The site addressed here on the toxin RelE poses a mixed chemical problem: along a largely helical stretch, lysines, an arginine and glutamates lie interleaved with prolines and hydrophobic side chains. An antibody Fv must cover the nonpolar surface while leaving the neighboring charges either paired or solvated.

Target sequence: MDYKIKFLKNVTEKDLPSLPIKIESRVNKAIQERLTVDPVNLGEPLYHSFKGFRRLRVGDYRIMYCADTTKHEVTIVTIGHRDTIYEKALKVLKNHVFQ

Starting Fv: VH: EVQLVESGGGLVQPGGSLRLSCAASGFTVNEGQMNWVRQAPGKGLEWVGEIKPKSQGGTTHYAESVKGRFTISRDDSKNSLYLQMNSLKTEDTAVYYCARPGNFLVQVGDKLRRIAPWGQGTTVTVSS VL: DIVMTQTPLSLSVTPGQPASISCKSSQSLDDDDDVTLLNWVLQKPGQSPQRLIYEVSNRDSGVPDRFSGSGSGTDFTLKISRVEAEDVGVYYCMQLEQRPTFGQGTKLEIK

The two are predicted to dock like this:
Amino acid sequence: MDYKIKFLKNVTEKDLPSLPIKIESRVNKAIQERLTVDPVNLGEPLYHSFKGFRRLRVGDYRIMYCADTTKHEVTIVTIGHRDTIYEKALKVLKNHVFQ
Amino acid sequence: EVQLVESGGGLVQPGGSLRLSCAASGFTVNEGQMNWVRQAPGKGLEWVGEIKPKSQGGTTHYAESVKGRFTISRDDSKNSLYLQMNSLKTEDTAVYYCARPGNFLVQVGDKLRRIAPWGQGTTVTVSS
Amino acid sequence: DIVMTQTPLSLSVTPGQPASISCKSSQSLDDDDDVTLLNWVLQKPGQSPQRLIYEVSNRDSGVPDRFSGSGSGTDFTLKISRVEAEDVGVYYCMQLEQRPTFGQGTKLEIK
């Protein structure tokens, strides 16, 4: 059964457009081909500050997401370079907690 | 809806200057890469230049045929892209398009749609 | 820059017959990843260009399934299984692996 992909607004408005075009295409393909099919096994769990979230690697970039196996939904939280993804993620999660 | 609309074309003499505008709606122009592409009368498409997203430093690159004469910029407050054309030559006569390259994803209801928007074009004629 | 060479530059086809357009790049568009940024763009008479095929073989929304793209490396092909009157226009291949470059265009006409 395929998972429905949902994107936080920051992903479609900022993260995806800001990627190099080649990386944007690879990320989109990875989301559509892997996260719709098996988001639990094809991505790695995250821990500590990011418990409950998972990541998928695309070259030097990371897709951070969470999967709801009951609703069959994947929410893409942020996308970024491996060196900056966790700082970006903290900002995104802070906004959702306080808002 | 995603849209790109060019304006500012017209008739100009060789050596003159002209500034083209490209107004975007449905997305933010500074967050993604943007291209200018031109088409001379009866000819094919020719890439003119690009501006990288703000997150990549907003750097610009140009085709050799226009380098040093054309400058691409954008204005976040107007969500617009510009092409400043100086020292115009008759060879610059063309329809000029702005475009968003790559796979631009837009959420429509529960579905993602891939689009690659092009504007309708604006005509520049460089003639004595 | 990567030079894109299209053949033929002009094509006249009887309605209902197939058409095939070749696009050859001056260097391989493949690398170690699973994505090749080779697109096909159609410019119908009096209109601006619009993307038809992205990433070699994927049809954009609303593009009839009689259009198909294929290829790898330096050799790419757009096929139309049965040409219709609405298919007239100029077809361009383009690559986005580096600085965007276009083929010369192939003008499709109906006999």

Residues are numbered sequentially along each chain, not by an antibody scheme. All structures are models, and every effect on binding is a prediction drawn from them rather than a measurement.

At the outset, heavy-chain E31, P53 and Q56 gather around target S18, heavy-chain P101 rests on target I21, and heavy-chain L112 meets target F7. The light chain, chiefly through CDR-L1, faces target I21, K22, S25, R26 and K29. Each step is made on, and compared with, the best design so far, called the template.

In step 1, heavy-chain G32→Y + S55→D + G102→R + light-chain D33→S scores far below the starting template. No reliable pose is obtained, so the new contacts are unknown. The glycines graze target P17 and I21, where large side chains may not fit, and serine cannot keep the salt bridges of light-chain D33 to target K22 and R26. Any of these changes could contribute.

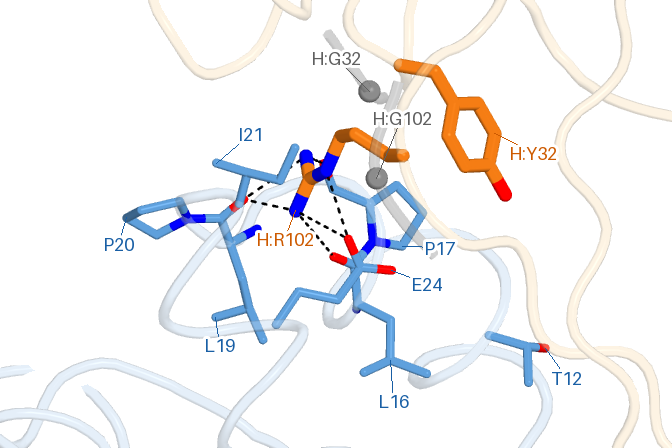
Heavy-chain G102→R + G32→Y near target P17, I21 and E24, with old side chains in gray, new ones in orange and target residues in blue. Here and below, any dashes link polar atoms that lie close in one sampled model; the discussion ignores those that don't recur across predictions.

Step 2, heavy-chain E31→K, leaves predicted affinity about the same. Either residue at this CDR-H1 position lies against target K14 and forms a backbone-to-backbone hydrogen bond with target S18. Tolerance of a charge reversal suggests that the main chain and the side-chain methylenes matter more than the charged tip. The template keeps glutamate.

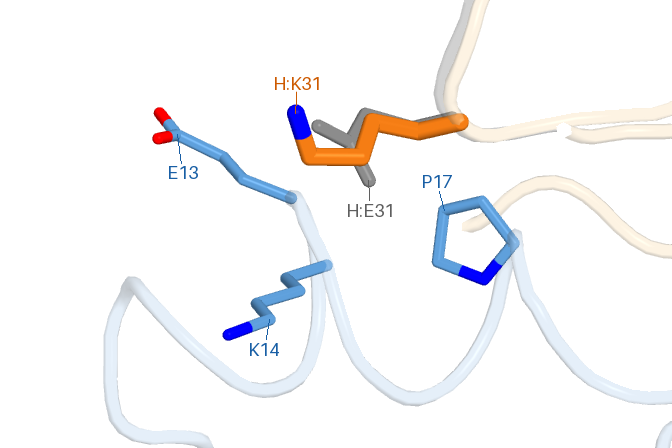
Heavy-chain E31→K beside target E13, K14 and P17.

For step 3, heavy-chain P53→L + N103→S + L105→F + light-chain V35→P is computed to be unfavorable and is not kept. The heavy chain gains contacts: L53 extends to target L19 and P20, S103 makes backbone hydrogen bonds to target E24 and N28, and F105 settles against target F7, N28, I31 and Q32. However, light-chain V35 had fitted among target K22, S25, R26 and K29, with a backbone hydrogen bond to K22, and proline only skims that surface. The salt bridge from light-chain D33 to target K22 also disappears, as do hydrogen bonds from heavy-chain E31 and Q56 to target S18. These losses apparently outweigh the added packing.

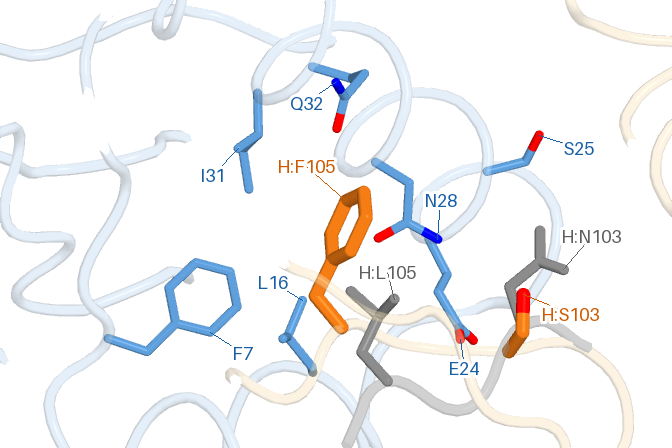
Heavy-chain L105→F + N103→S with target F7, E24, N28, I31 and Q32.

With light-chain D31→E in step 4, predicted affinity increases, and the variant becomes the template. The aspartate in CDR-L1 forms a salt bridge with target K22, whereas glutamate, one methylene longer, has no persistent target contact. The contacts do not explain this gain.

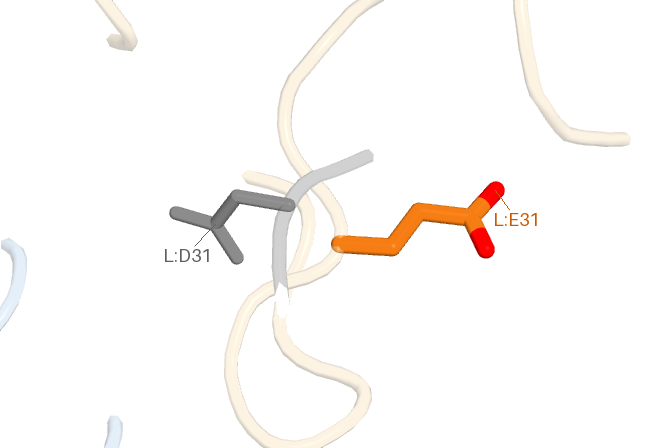
Light-chain D31→E, with the old binder superposed on the new pose and no target residue close enough to draw.

Step 5 combines heavy-chain P101→V + G102→K + light-chain D33→E + E55→L and is computed to be strongly unfavorable. The complex cannot be modeled with confidence. CDR-H3 loses a rigid proline that covers target I21 and acquires a long cation beside it, while leucine cannot reproduce the hydrogen bond from light-chain E55 to target S25. The individual effects are not separated.

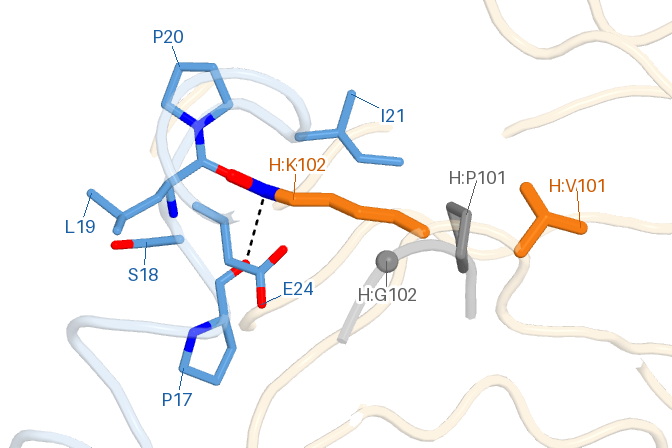
Heavy-chain G102→K + P101→V near target P17, I21 and E24.

Taken alone in step 6, light-chain D33→E scores about level with the template. Aspartate lies against target R26 and pairs with its charge; glutamate instead leans on target K22, and heavy-chain R100 loses its packing against target P17. The mutation is not retained, but its neutrality suggests that the loss in step 5 involves the other changes.

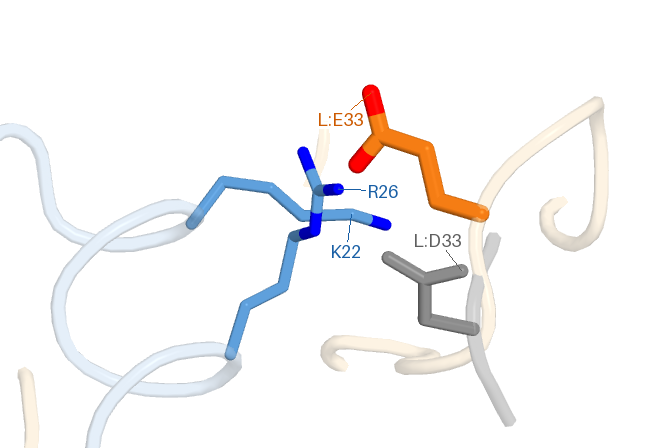
Light-chain D33→E with target K22 and R26.

Step 7, heavy-chain N30→S + G32→N + L112→I, scores above the template. In CDR-H1, N32 packs against target P17, which glycine only brushed, while position 30 has no stable target contact before or after. In CDR-H3, isoleucine preserves the hydrophobic contact with target F7. Heavy-chain R100 also trades packing on target P17 for a salt bridge with target E24, and heavy-chain S55 meets target S18 as E31 and P53 release it. The new ion pair is a plausible source of the gain, although no single mutation can be credited. All three are carried forward.

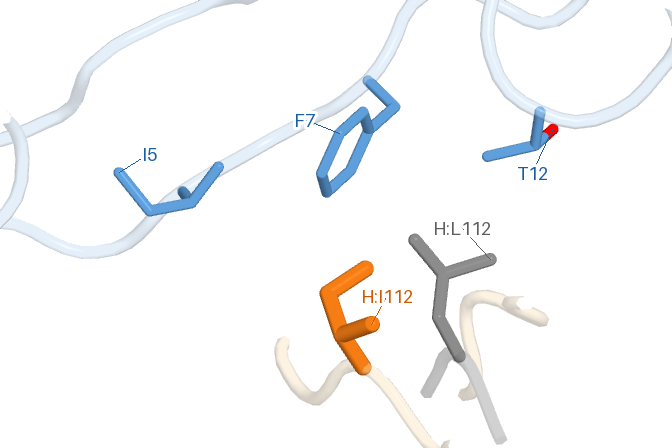
Heavy-chain L112→I beside target I5, F7 and T12.

In step 8, heavy-chain E31→D + R100→N + L105→I decreases predicted affinity sharply. D31 hydrogen-bonds to target S18, and I105 contacts target T12 and L16 where leucine contacted F7 and L16. The short, neutral N100 makes no lasting target contact, so the salt bridge to target E24 is gone; heavy-chain N32 also leaves target P17. Loss of the ion pair may be the main cost, but it is not isolated here.

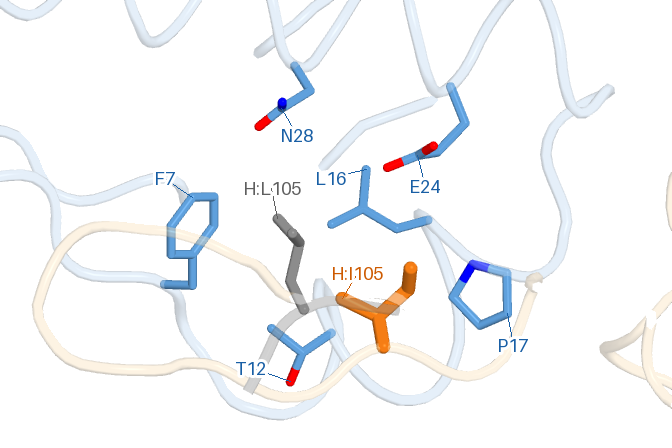
Heavy-chain L105→I among target F7, T12, L16 and N28.

Heavy-chain N103→S, in step 9, is computed to be roughly neutral and is not adopted. Asparagine at this CDR-H3 position only grazes target E24 and S25, and serine grazes E24. Exchanging small polar groups at so loose a contact probably alters little.

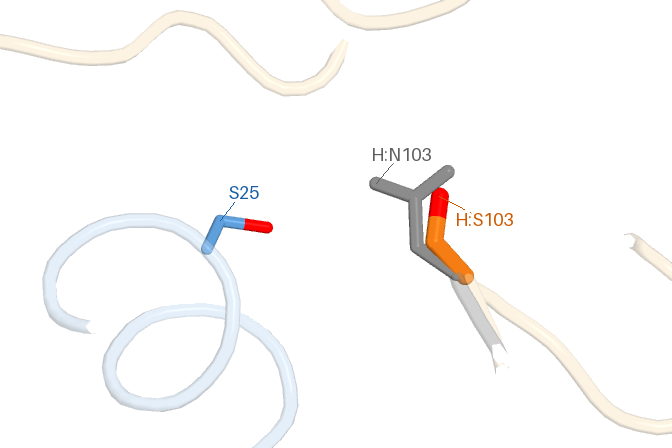
Heavy-chain N103→S near target S25.

Step 10 introduces heavy-chain V29→L, with no appreciable change in predicted affinity. Neither aliphatic residue engages the target from this CDR-H1 position. In CDR-H2, S55 loses its contact with target S18 and Q56 its hydrogen bond to the target L19 backbone, suggesting some latitude at that edge. Valine remains in the template.

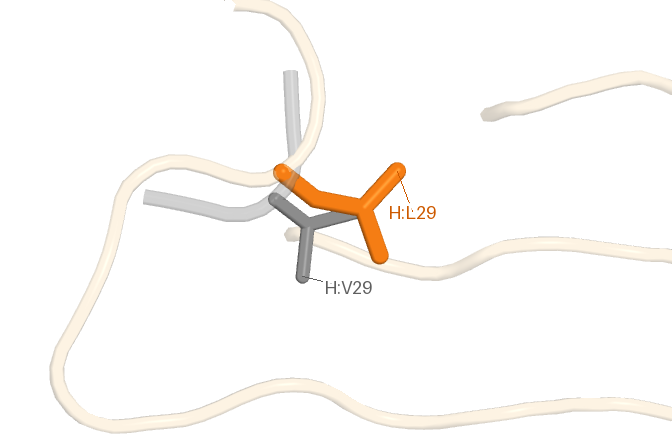
Heavy-chain V29→L, with no target residue near enough to show.

In step 11, the single mutation heavy-chain R100→F scores far below the template. Arginine reaches from CDR-H3 to pair with target E24; phenylalanine offers neither a positive charge nor side-chain hydrogen-bond donors, and the variant has no dependable pose. Together with asparagine in step 8, this suggests that the position needs a long cationic side chain, for which neither bulk nor polarity alone substitutes.

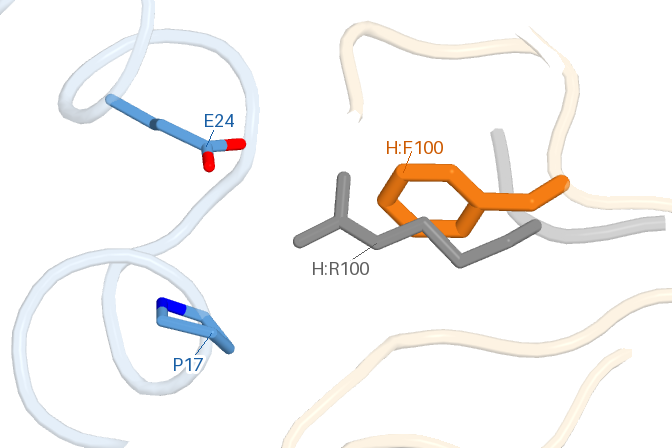
Heavy-chain R100→F, with the variant superposed on the earlier pose beside target P17 and E24.

Step 12, light-chain Q98→R, scores about the same as the template and is left out. Neither side chain holds a target contact from this CDR-L3 position, which may be why the added charge is tolerated. Light-chain D33 stops packing against target K22 without evident cost.

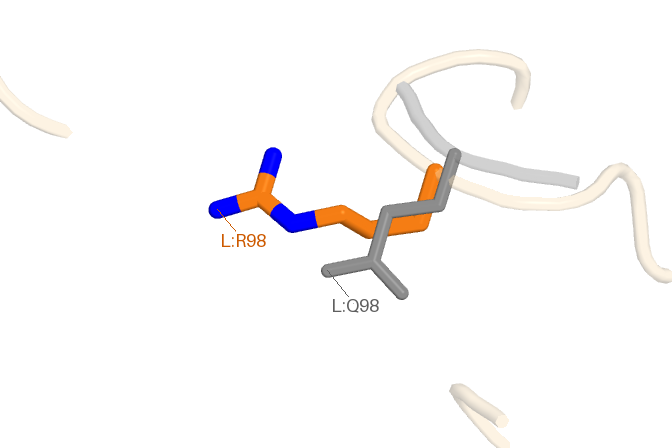
Light-chain Q98→R, with no target residue within drawing range.

With heavy-chain E31→L + Q56→Y + R100→W + G102→F in step 13, predicted affinity decreases greatly. No binding geometry is confidently assigned. The set removes the arginine paired with target E24, replaces the glutamine that hydrogen-bonds to the backbone of target S18 and L19, and puts a ring where glycine borders target I21. Position 31, against target K14, also turns nonpolar. Given step 11, the arginine loss could be sufficient.

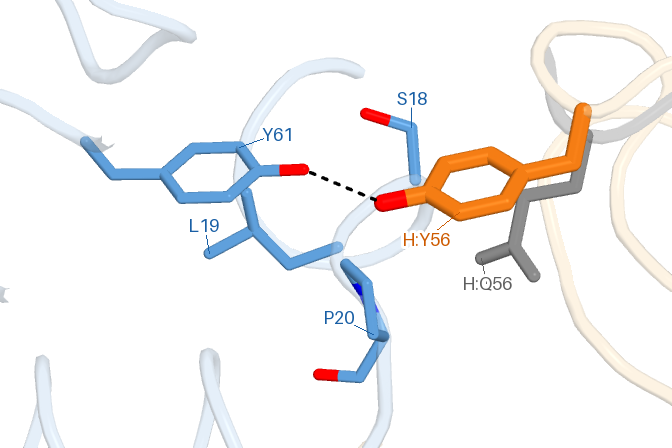
Heavy-chain Q56→Y with target S18, L19, P20 and Y61.

Step 14, heavy-chain N32→W + G102→W + light-chain D34→W, is computed to be highly unfavorable. The original small residues adjoin target P17, I21 and K29, respectively, and the light-chain D34 backbone hydrogen-bonds to that lysine. Crowding by the indole rings is a reasonable inference, but the variant's pose is too uncertain to locate a clash.

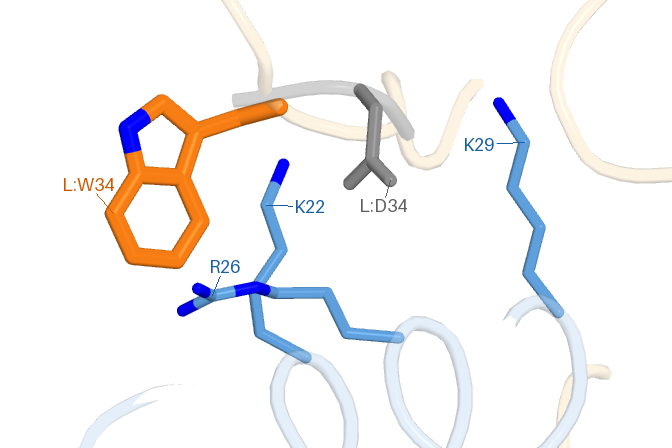
Light-chain D34→W, with the variant placed on the earlier pose near target K22, R26 and K29.

In step 15, heavy-chain F104→R + I112→L + A116→S scores far below the template. Within CDR-H3, F104 lightly touches target T12 and P17, whereas arginine hydrogen-bonds to the T12 backbone. The restored leucine still meets target F7, and position 116 stays out of steady contact. Heavy-chain S55 loses its packing on target S18, but these modest changes hardly account for so large a drop. The phenylalanine may help shape the loop itself, a possibility not tested separately.

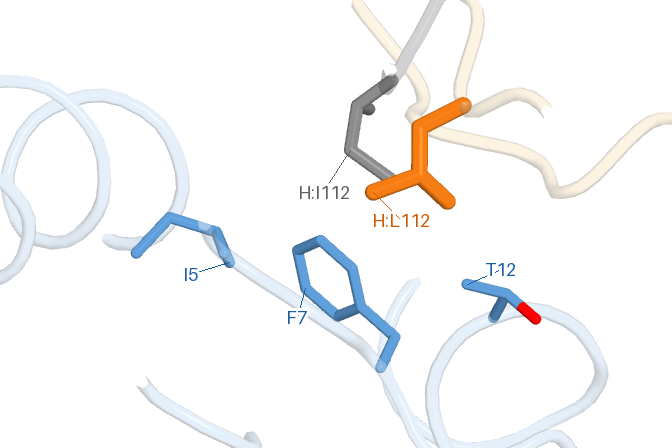
Heavy-chain I112→L beside target I5, F7 and T12.

Step 16 applies heavy-chain N32→H + light-chain T36→S + L37→D + E55→Y, and predicted affinity decreases steeply. The model does not settle on a trustworthy pose. Light-chain L37 ordinarily covers target I21 and K22, so aspartate might bury a charge against nonpolar carbon. The hydrogen bond from light-chain E55 to target S25 and the packing of heavy-chain N32 on target P17 are also at risk, while light-chain T36 has only a marginal contact with target K22 to lose.

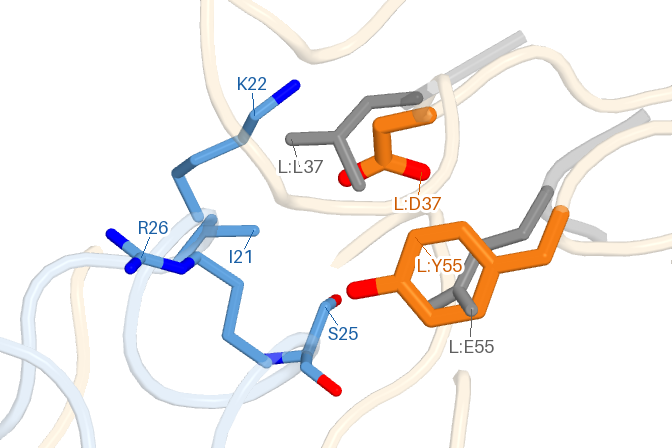
Light-chain E55→Y + L37→D, with the variant overlaid on the earlier pose near target I21, K22, S25 and R26.

In step 17, heavy-chain N103→S + D110→G + I115→T + light-chain P100→V is computed to be favorable. The mutated residues themselves explain little. Heavy-chain S103 only brushes target E24, S25 and N28, G110 gives up a salt bridge with target K4, and the other two positions lack stable target contacts throughout. Elsewhere, heavy-chain E31 regains its backbone hydrogen bond with target S18, P53 returns to that serine, and Q33 packs against target I21, while heavy-chain N32, S55 and L105 lose packing on target P17, S18 and F7. The benefit may come from reseating the loops. All four mutations enter the template.

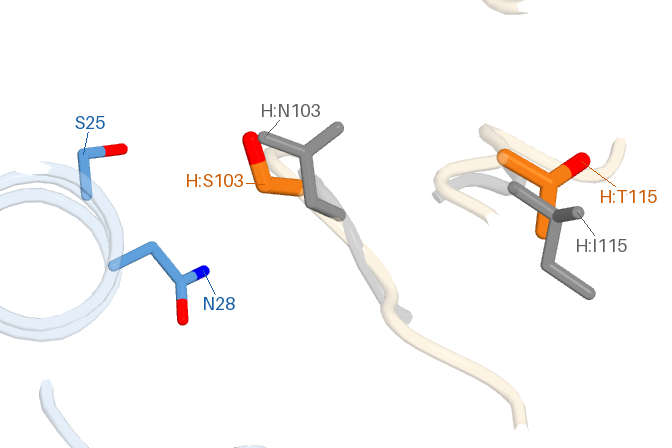
Heavy-chain N103→S + I115→T with target S25 and N28.

Step 18, light-chain L96→R, scores far below the new template. Arginine at this CDR-L3 position packs against target I21, which leucine scarcely reaches, but the pose shifts. Heavy-chain Q33 leaves target I21, and P53 and S55 lose their interactions with target S18, although heavy-chain N32 and L105 gain packing. A cation beside hydrophobic target I21 and basic K22 is probably hard to accommodate.

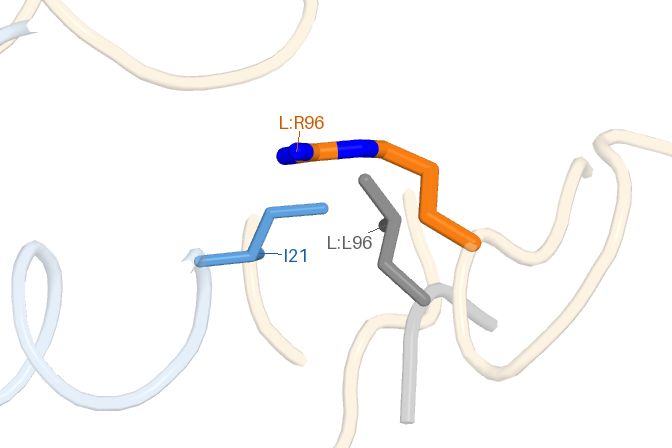
Light-chain L96→R beside target I21.

The best design is the template from step 17, which scores far above the start and has a confidently modeled interface. It carries heavy-chain N30→S + G32→N + N103→S + D110→G + L112→I + I115→T + light-chain D31→E + P100→V.

Final Fv: VH: EVQLVESGGGLVQPGGSLRLSCAASGFTVSENQMNWVRQAPGKGLEWVGEIKPKSQGGTTHYAESVKGRFTISRDDSKNSLYLQMNSLKTEDTAVYYCARPGSFLVQVGGKIRRTAPWGQGTTVTVSS VL: DIVMTQTPLSLSVTPGQPASISCKSSQSLDEDDDVTLLNWVLQKPGQSPQRLIYEVSNRDSGVPDRFSGSGSGTDFTLKISRVEAEDVGVYYCMQLEQRVTFGQGTKLEIK

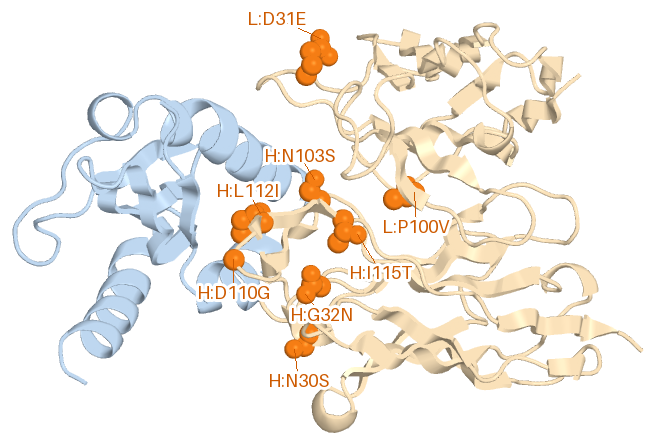
The whole final complex, with the target in pale blue, the binder in pale orange and side chains that differ from the start as orange spheres.

Overall, the predictions favor a binder that matches charge locally. The clearest requirement is arginine at heavy-chain 100, which pairs with target E24 and hydrogen-bonds to the target P17 backbone. Acidic light-chain D33 and E97 answer target R26 and K22, and light-chain E55 hydrogen-bonds to target S25. Aliphatic side chains supply much of the packing: light-chain V35 and L37 along the helix from target I21 to K29, heavy-chain L105 at target N28, and heavy-chain I112 at target F7. Around target S18 and L19, the models favor heavy-chain P53 for packing and polar S55 and Q56 for hydrogen bonds to the backbone, while heavy-chain 31 bonds through its main chain and accepts either charge.

The predictions disfavor replacing heavy-chain R100 and placing arginine at light-chain 96. With less certainty, because the evidence comes from combined mutations, they also argue against large residues at heavy-chain G102, loss of heavy-chain F104, proline at light-chain 35 and an acid at light-chain 37. Added contacts do not in themselves raise predicted affinity here, so the favored design keeps its charge pairs and its fit around target I21 intact.